A binder for this site on the bacterial competence protein TfoX faced a mixed chemical problem. Aromatic and aliphatic side chains lay across the target's strands and loops, alongside positive charges and exposed backbone. Covering greasy surface releases water, but covering a polar group without giving it a partner carries a cost.

The target sequence: MDQLDRLEQVRCRAMFGGYGLYRGANFFGIISRGRLYFKTDAKSRLNYTGLGMKPFRPTRKLTLKSYYQVPVEILEDADRLTQWARQAVACSKAQGKKA

The starting design, a helical minibinder of 84 residues: RKERLRRVVKEIIKIVEDSKDEETRKEKRKAIEEFAEALRDYEEREIGIDSAFDILSYGAHSLGFIDLELAFDLLFVLKRFQEN

Predicted complex (target, then binder):
Amino acid sequence: MDQLDRLEQVRCRAMFGGYGLYRGANFFGIISRGRLYFKTDAKSRLNYTGLGMKPFRPTRKLTLKSYYQVPVEILEDADRLTQWARQAVACSKAQGKKA
Amino acid sequence: RKERLRRVVKEIIKIVEDSKDEETRKEKRKAIEEFAEALRDYEEREIGIDSAFDILSYGAHSLGFIDLELAFDLLFVLKRFQEN
């Protein structure tokens, strides 16, 4: 499941019963209960919903709408996984510059 | 901006500390440490402000696995500070 070796400077840190993913100063991913989620914006989210993926949702009453599960077909394709991870990092960088 | 994040982290830690469920006490203590670490990482310039708030939001949502009411309380606080 950790097929991010091709994306340099990625760090994984245990937190909140799962893991957080960083690239440099940018938090971009969540691993929770065996599922990988990447940060999205309104545009990139369409790639996830188009493949039927759902947001990080610990209970049916709590949804973190900016993080969506990465499909298994992407997880199994290291090149595609790297592209989707780069998009997630870009979402994090763009948000950080709005101030 | 620094002051806003510090205020938020103090408030959510206090809310978690005031939550007294013996069965989930260990998980809540770990979450407190992880919330404090996010603030510390921001103050040390290891992460940006929006990444810090993402980590806080991840933590608050993750507490929904063990204490839904607590998770709602934390998310309510986070929303007030993020939308300014």

Every structure and binding change here was computed, with nothing measured in a lab. A script chose the mutations, always in the binder, and each variant was built on and compared with the best so far, called the working design.

The first variant combined glutamate 17 to lysine, tyrosine 58 to phenylalanine and glutamate 83 to alanine. Its predicted interaction kept about the strength of the starting design, which stayed in place. Positions 17 and 83 had no lasting target contact. Tyr58, in helix 3, had nestled among the target's Met15, Phe16, Tyr19, Phe27, Ile30 and Phe56. Phenylalanine kept most of that packing but gave up hydrogen bonds to the backbone of Met15 and Tyr19.

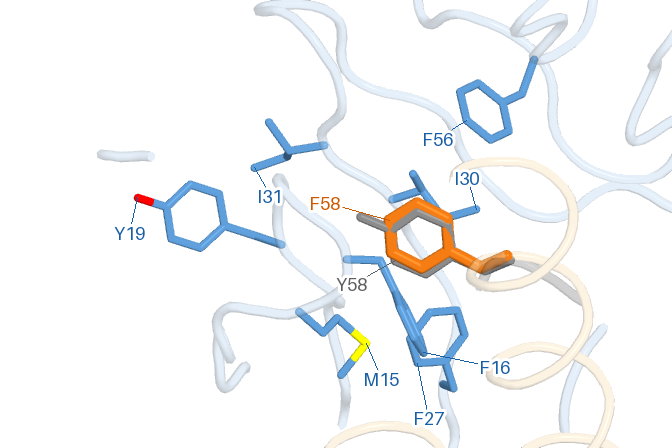
Tyrosine 58 (gray) to phenylalanine (orange), with target residues including Met15, Phe16 and Tyr19 in blue. Here and below, any dashes link polar atoms that lie close in one sampled model; some don't hold up in repeat predictions, and the text doesn't count them.

Judged against the working design, glutamate 34 to aspartate, aspartate 54 to glutamate and histidine 61 to serine greatly diminished predicted binding. The binder could no longer be placed reliably. Glu34 had gripped the target's Phe16 backbone, Asp54 had paired with its Lys39, and His61 had rested on its loop from Pro58 to Leu64. With all of these disturbed together, no single mutation could be blamed.

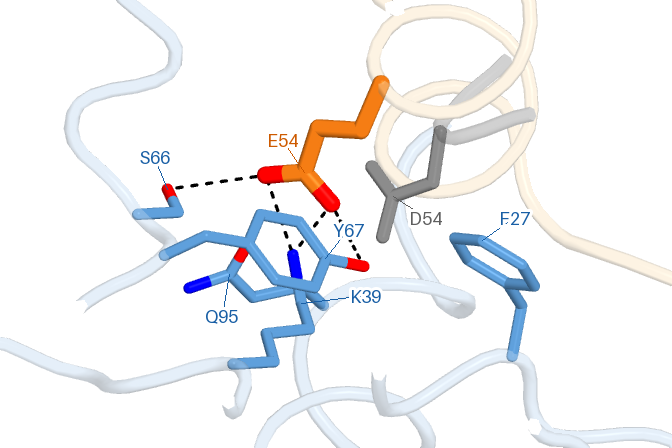
Aspartate 54 to glutamate, beside target Lys39 and Tyr67.

For leucine 68 to glutamate, in helix 4, modelled binding improved. Leucine had leaned on the target's Lys61 and Leu62. Glutamate still touched Leu62 and added a hydrogen bond to target Thr59, suggesting that this loop suited a polar partner. The binder's Asp54 also settled against target Phe27, and its Ala71 against Leu62. Glu68 was carried forward.

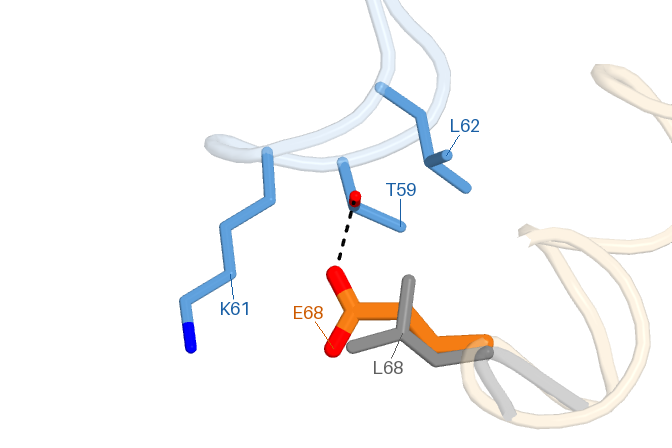
Leucine 68 to glutamate, with target Thr59, Lys61 and Leu62.

For isoleucine 55 to glutamate with phenylalanine 65 to leucine, the computed call was binding sharply down, with no dependable structure of the complex. In helix 3, Ile55 had met the target's Phe16, Tyr22 and Phe27, and Phe65 its Arg33, Phe56 and Pro58. Burying a charge among aromatic rings was a plausible cause, though losing the ring at 65 may have contributed.

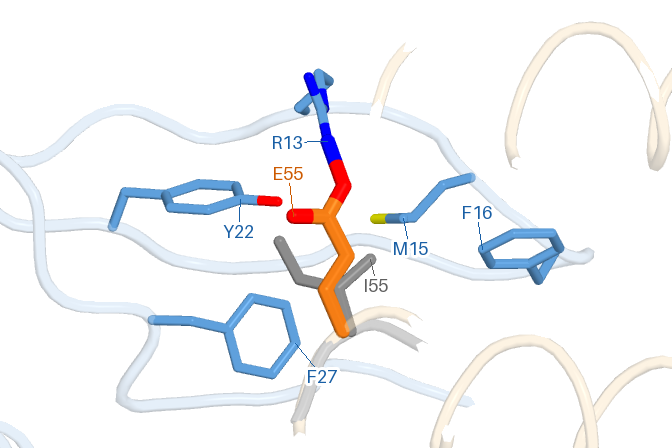
Isoleucine 55 to glutamate, among target Phe16, Tyr22 and Phe27.

Glutamate 34 to phenylalanine, in helix 2, seemed to diminish predicted affinity. The ring touched target Met15 but could not replace the hydrogen bond to the target's Phe16 backbone. Phe16 also changed partners, leaving the binder's Phe35, Ile55 and Tyr58 for Glu27, Ser62 and Leu63. The acid had apparently helped keep that target loop seated.

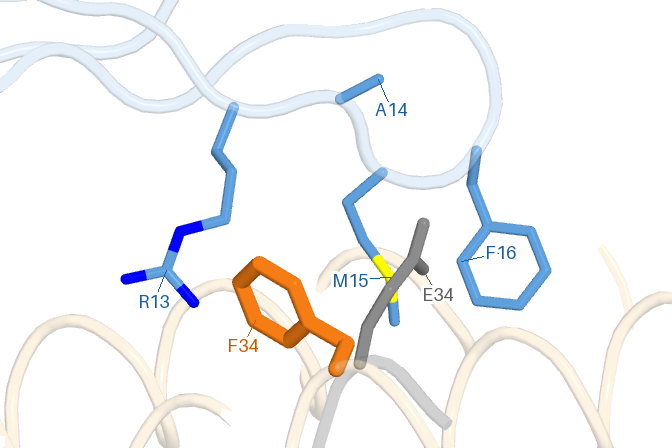
Glutamate 34 to phenylalanine, near target Met15 and Phe16.

Next came phenylalanine 35 to threonine, serine 51 to isoleucine and aspartate 54 to leucine. The modelled interaction lost a great deal of strength, and its geometry became uncertain. The mutations removed a ring beside target Phe16, a hydroxyl bonded to target Ser92, and an acid bonded to target Lys39 and Tyr67. Any of these losses could have mattered.

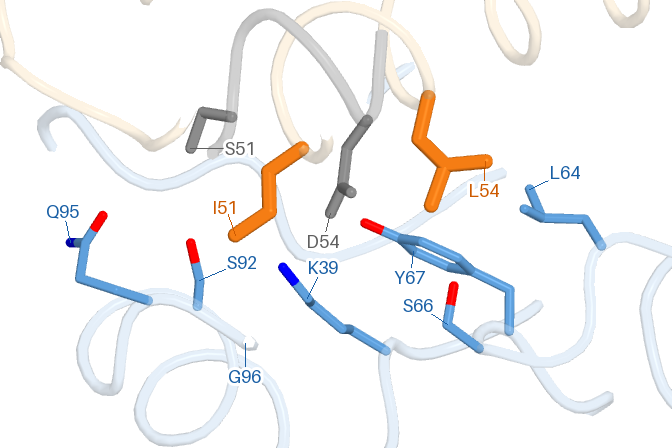
Aspartate 54 to leucine and serine 51 to isoleucine, overlaid on the earlier pose near target Lys39, Tyr67 and Ser92.

Compared with the working design, phenylalanine 35 to glutamate alone gave far weaker predicted binding, and no trustworthy arrangement emerged. Phe35 had lain against the target's Phe16. A carboxylate is costly to strip of water and offers little to a nonpolar ring, which likely explained the damage.

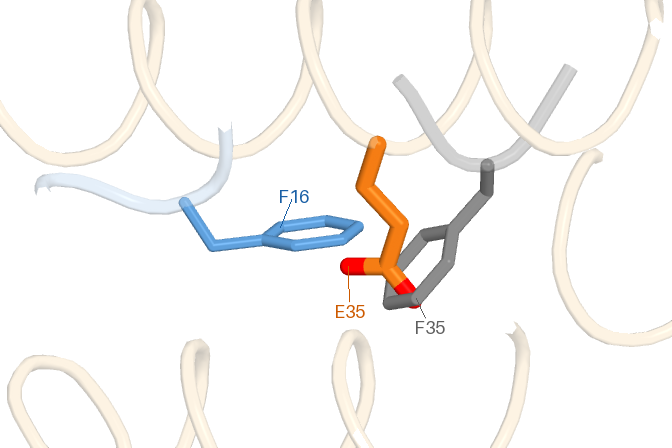
Phenylalanine 35 to glutamate, overlaid on the earlier pose beside target Phe16.

With aspartate 50 to leucine, isoleucine 55 to methionine and glutamate 68 back to leucine, computed binding deteriorated severely, leaving the binder's position unresolved. The reversal undid an earlier gain. The other mutations put grease beside target Gln95 and a more flexible chain against the target's aromatic cluster, but their shares of the loss could not be separated.

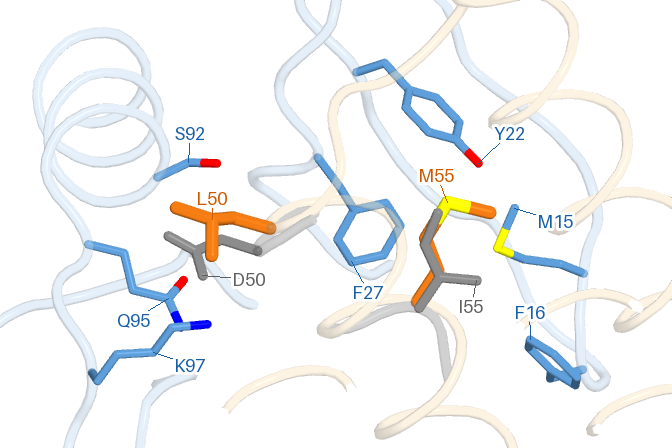
Isoleucine 55 to methionine and aspartate 50 to leucine, with target Phe16, Tyr22, Phe27 and Gln95.

The prediction for aspartate 50 to asparagine with phenylalanine 72 to isoleucine was binding up. Asn50, early in helix 3, kept the contact with target Gln95 and added a hydrogen bond to its backbone, perhaps because an amide can donate where a carboxylate cannot. Ile72 only grazed the target's Lys61 and Leu62, where the ring had rested, and the binder's Glu68 left Leu62. Both mutations were kept, with neither tested alone.

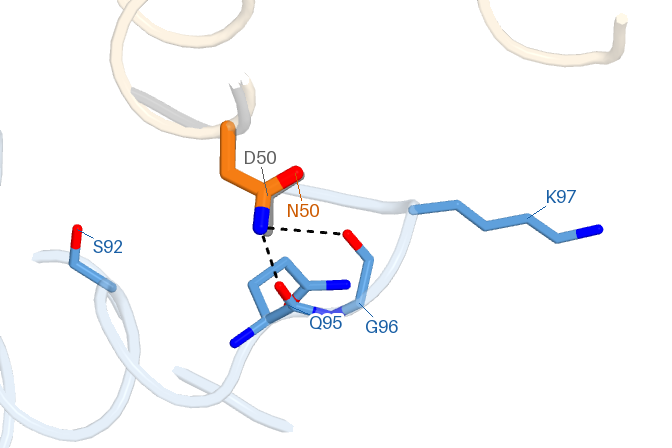
Aspartate 50 to asparagine, beside target Gln95 and Gly96.

Glutamate 34 to aspartate, phenylalanine 65 to tyrosine and leucine 75 to tyrosine together appeared to enhance modelled affinity. The shorter Asp34 still bonded to the target's Phe16 backbone. Tyr65 gave up target Phe56 but hydrogen-bonded to target Ser32, and Tyr75 reached target Leu62, which leucine had scarcely met. Ile72 also closed onto that loop, although the binder's His61 lost its bond to the target's Thr63 backbone. The gain belonged to the set, and all three joined the working design.

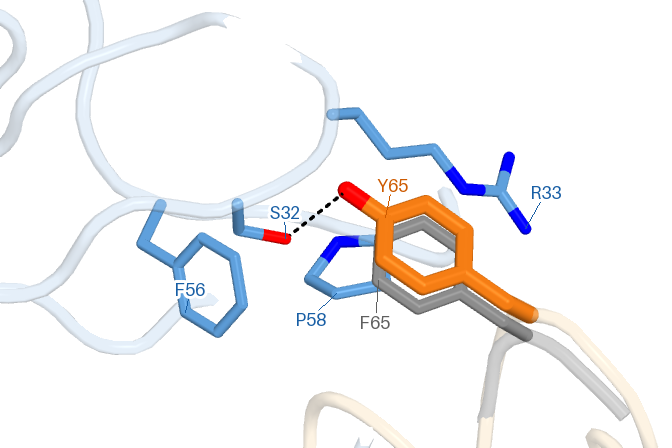
Phenylalanine 65 to tyrosine, with target Ser32, Arg33, Phe56 and Pro58.

The variant with glutamate 46 to lysine and tyrosine 58 to phenylalanine roughly kept the working design's predicted strength and was not adopted. Position 46, in a binder loop, merely brushed target Ala25 with either charge. Phe58 again shed the hydrogen bonds to the target's backbone while preserving most of the ring's packing.

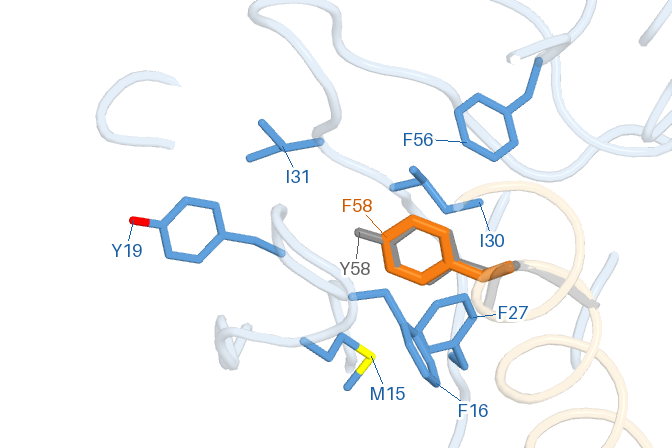
Tyrosine 58 to phenylalanine, among target Met15, Tyr19 and Ile30.

Against the working design, glycine 48 to threonine, tyrosine 58 to phenylalanine and histidine 61 to valine reduced computed binding. Thr48 gained a backbone hydrogen bond with target Ala25. Val61, however, touched only the target's Phe56 and Pro58, where histidine had also reached Leu62, Thr63 and Leu64, and Tyr65 lost its bond to target Ser32. The shorter side chain at 61 was the leading suspect.

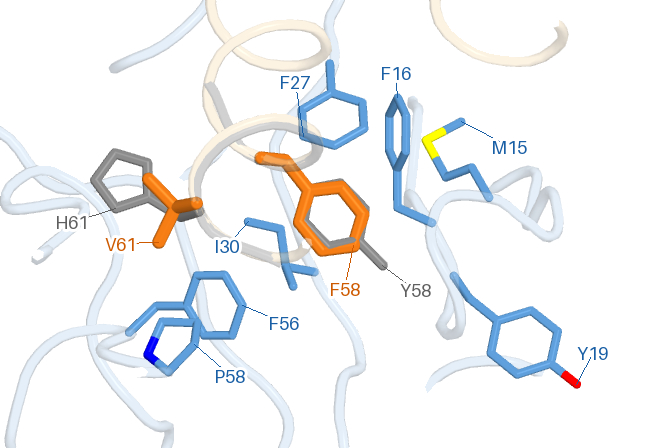
Tyrosine 58 to phenylalanine and histidine 61 to valine, with target Tyr19, Phe56 and Pro58.

For histidine 61 to valine with isoleucine 66 to valine, binding was expected to deteriorate. Position 66 made no persistent target contact in either form. Val61 retained target Leu62 this time but missed Thr63 and Leu64, and the bond from Tyr65 to target Ser32 vanished again. Valine seemed too short to span the target loop.

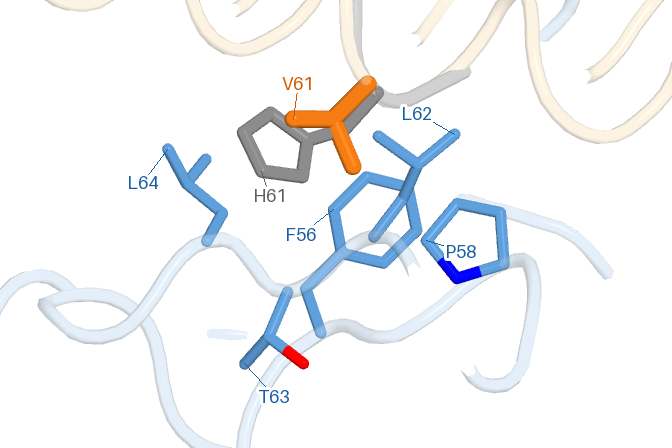
Histidine 61 to valine, beside target Pro58, Leu62, Thr63 and Leu64.

For tyrosine 58 to phenylalanine with histidine 61 to valine, the computed call was binding down. Val61 again fell short of target Thr63 and Leu64, and Tyr65 released target Ser32. Packing also loosened between the binder's Asp54 and target Lys39, and between its Glu68 and target Lys61. Valine was the common thread in these losses.

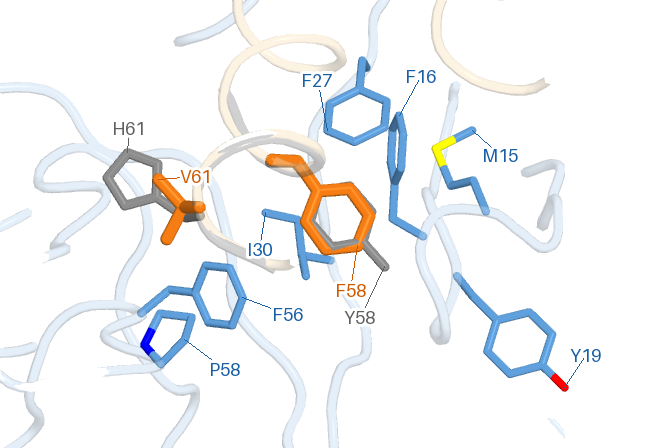
Tyrosine 58 to phenylalanine and histidine 61 to valine, near target Phe16, Phe56 and Pro58.

Tyrosine 58 to phenylalanine on its own seemed to leave predicted affinity intact. It lost the bonds to the target's Met15 and Tyr19 backbone and the contact with Phe27, yet kept its other hydrophobic neighbors. Those hydrogen bonds may only have repaid the cost of taking the hydroxyl out of water. The working design retained tyrosine.

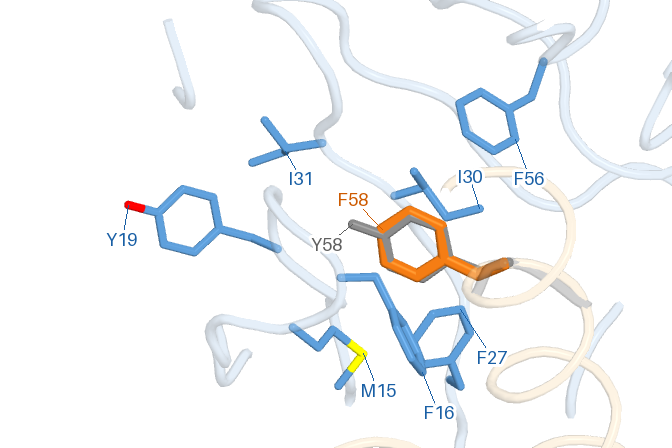
Tyrosine 58 to phenylalanine, with target Met15, Tyr19 and Phe27.

Pairing tyrosine 58 to phenylalanine with glutamate 83 to alanine held the modelled interaction at about the same strength, so neither was taken up. Phe58 behaved as before, and position 83, in helix 4, still had no stable target partner. A new contact between the binder's Ser57 and target Leu64 brought no evident benefit.

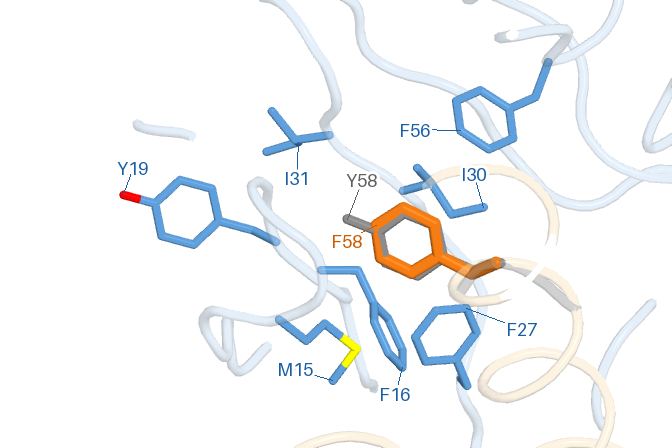
Tyrosine 58 to phenylalanine, near target Phe16, Ile30 and Phe56.

Relative to the working design, aspartate 41 to tyrosine, asparagine 50 to threonine and aspartate 54 to glutamate diminished predicted binding. Tyr41 lay against target Arg13 without a salt bridge, and the binder's Glu37 lost its bridge there too. Thr50 dropped the bond to the target's Gln95 backbone. Glu54 kept target Lys39 and Tyr67 and bonded to Gln95, while binder Glu46 found target Arg11, but these gains apparently did not cover the losses.

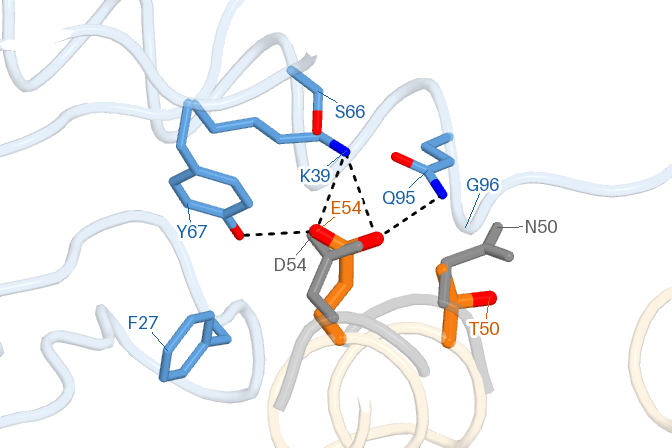
Aspartate 54 to glutamate and asparagine 50 to threonine, with target Lys39, Tyr67 and Gln95.

For glycine 48 to threonine alone, computed binding persisted essentially unchanged, and glycine stayed. Threonine touched target Ala25 and made a backbone hydrogen bond with it, and the binder's Ile47 met Ala25 as well. The contacts did not explain why this closer fit earned nothing.

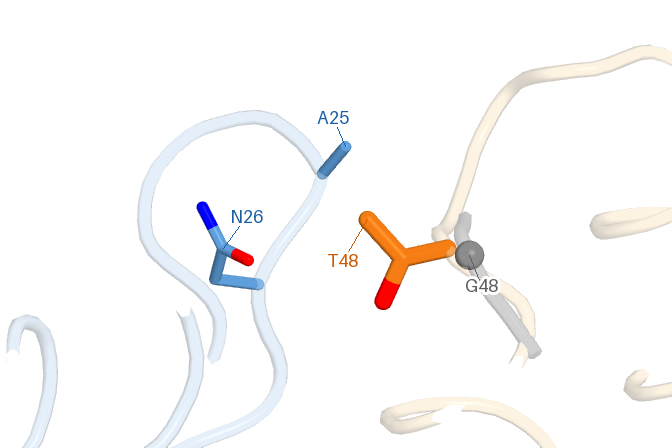
Glycine 48 to threonine, beside target Ala25 and Asn26.

The prediction for glutamate 37 to aspartate, in helix 2, was binding flat, and glutamate was retained. The shorter acid lost its salt bridge and hardly reached target Arg13. The binder's Asp41 may have been partner enough for that arginine.

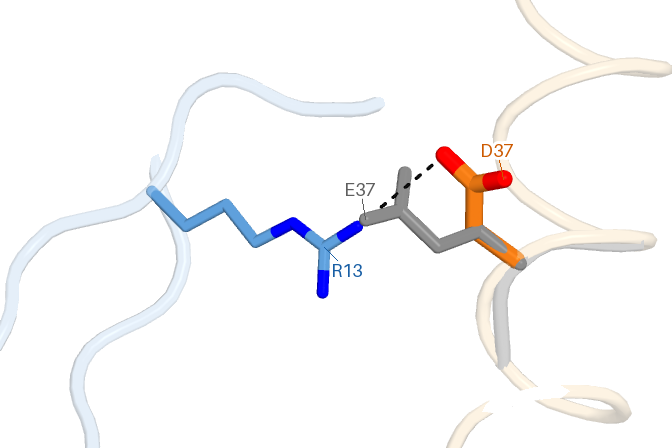
Glutamate 37 to aspartate, with target Arg13.

The best design overall carried glutamate 34 to aspartate, aspartate 50 to asparagine, phenylalanine 65 to tyrosine, leucine 68 to glutamate, phenylalanine 72 to isoleucine and leucine 75 to tyrosine. It was predicted to bind far better than the start, through a confidently modelled interface.

Its sequence: RKERLRRVVKEIIKIVEDSKDEETRKEKRKAIEDFAEALRDYEEREIGINSAFDILSYGAHSLGYIDEELAIDLYFVLKRFQEN

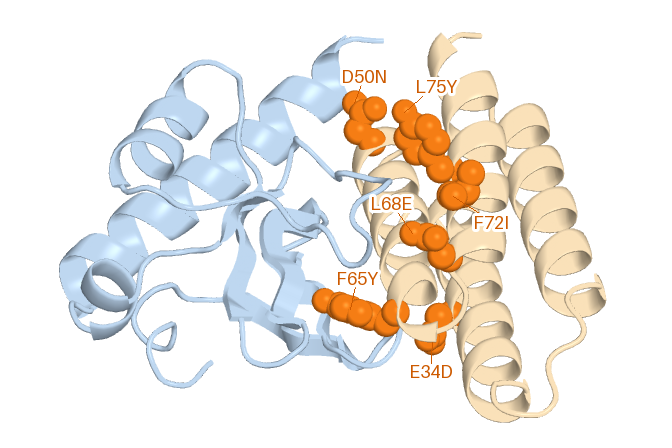
The final complex, with the target pale blue, the binder pale orange and the side chains changed from the start as orange spheres.

Taken together, the predictions favored a hydrophobic center, with the binder's Phe35, Ile55 and an aromatic ring at 58 gathered around target Phe16. Tyrosine and phenylalanine served about equally at 58. Around that center they favored well-placed polar groups: an acid at 34 for the target's Phe16 backbone and glutamate at 68 for its Thr59. Asn50 by target Gln95, Tyr65 by Ser32, and Ile72 and Tyr75 by Leu62 were supported only in combinations. Asp41 and Asp54, paired with target Arg13 and Lys39, looked worth keeping, though neither was changed alone, as did His61 spanning the target loop from Pro58 to Leu64.

The predictions argued against glutamate at 35 and probably at 55, phenylalanine in place of the acid at 34, and a small side chain at 61. Binder positions 17, 37, 46, 48 and 83 tolerated the substitutions tried.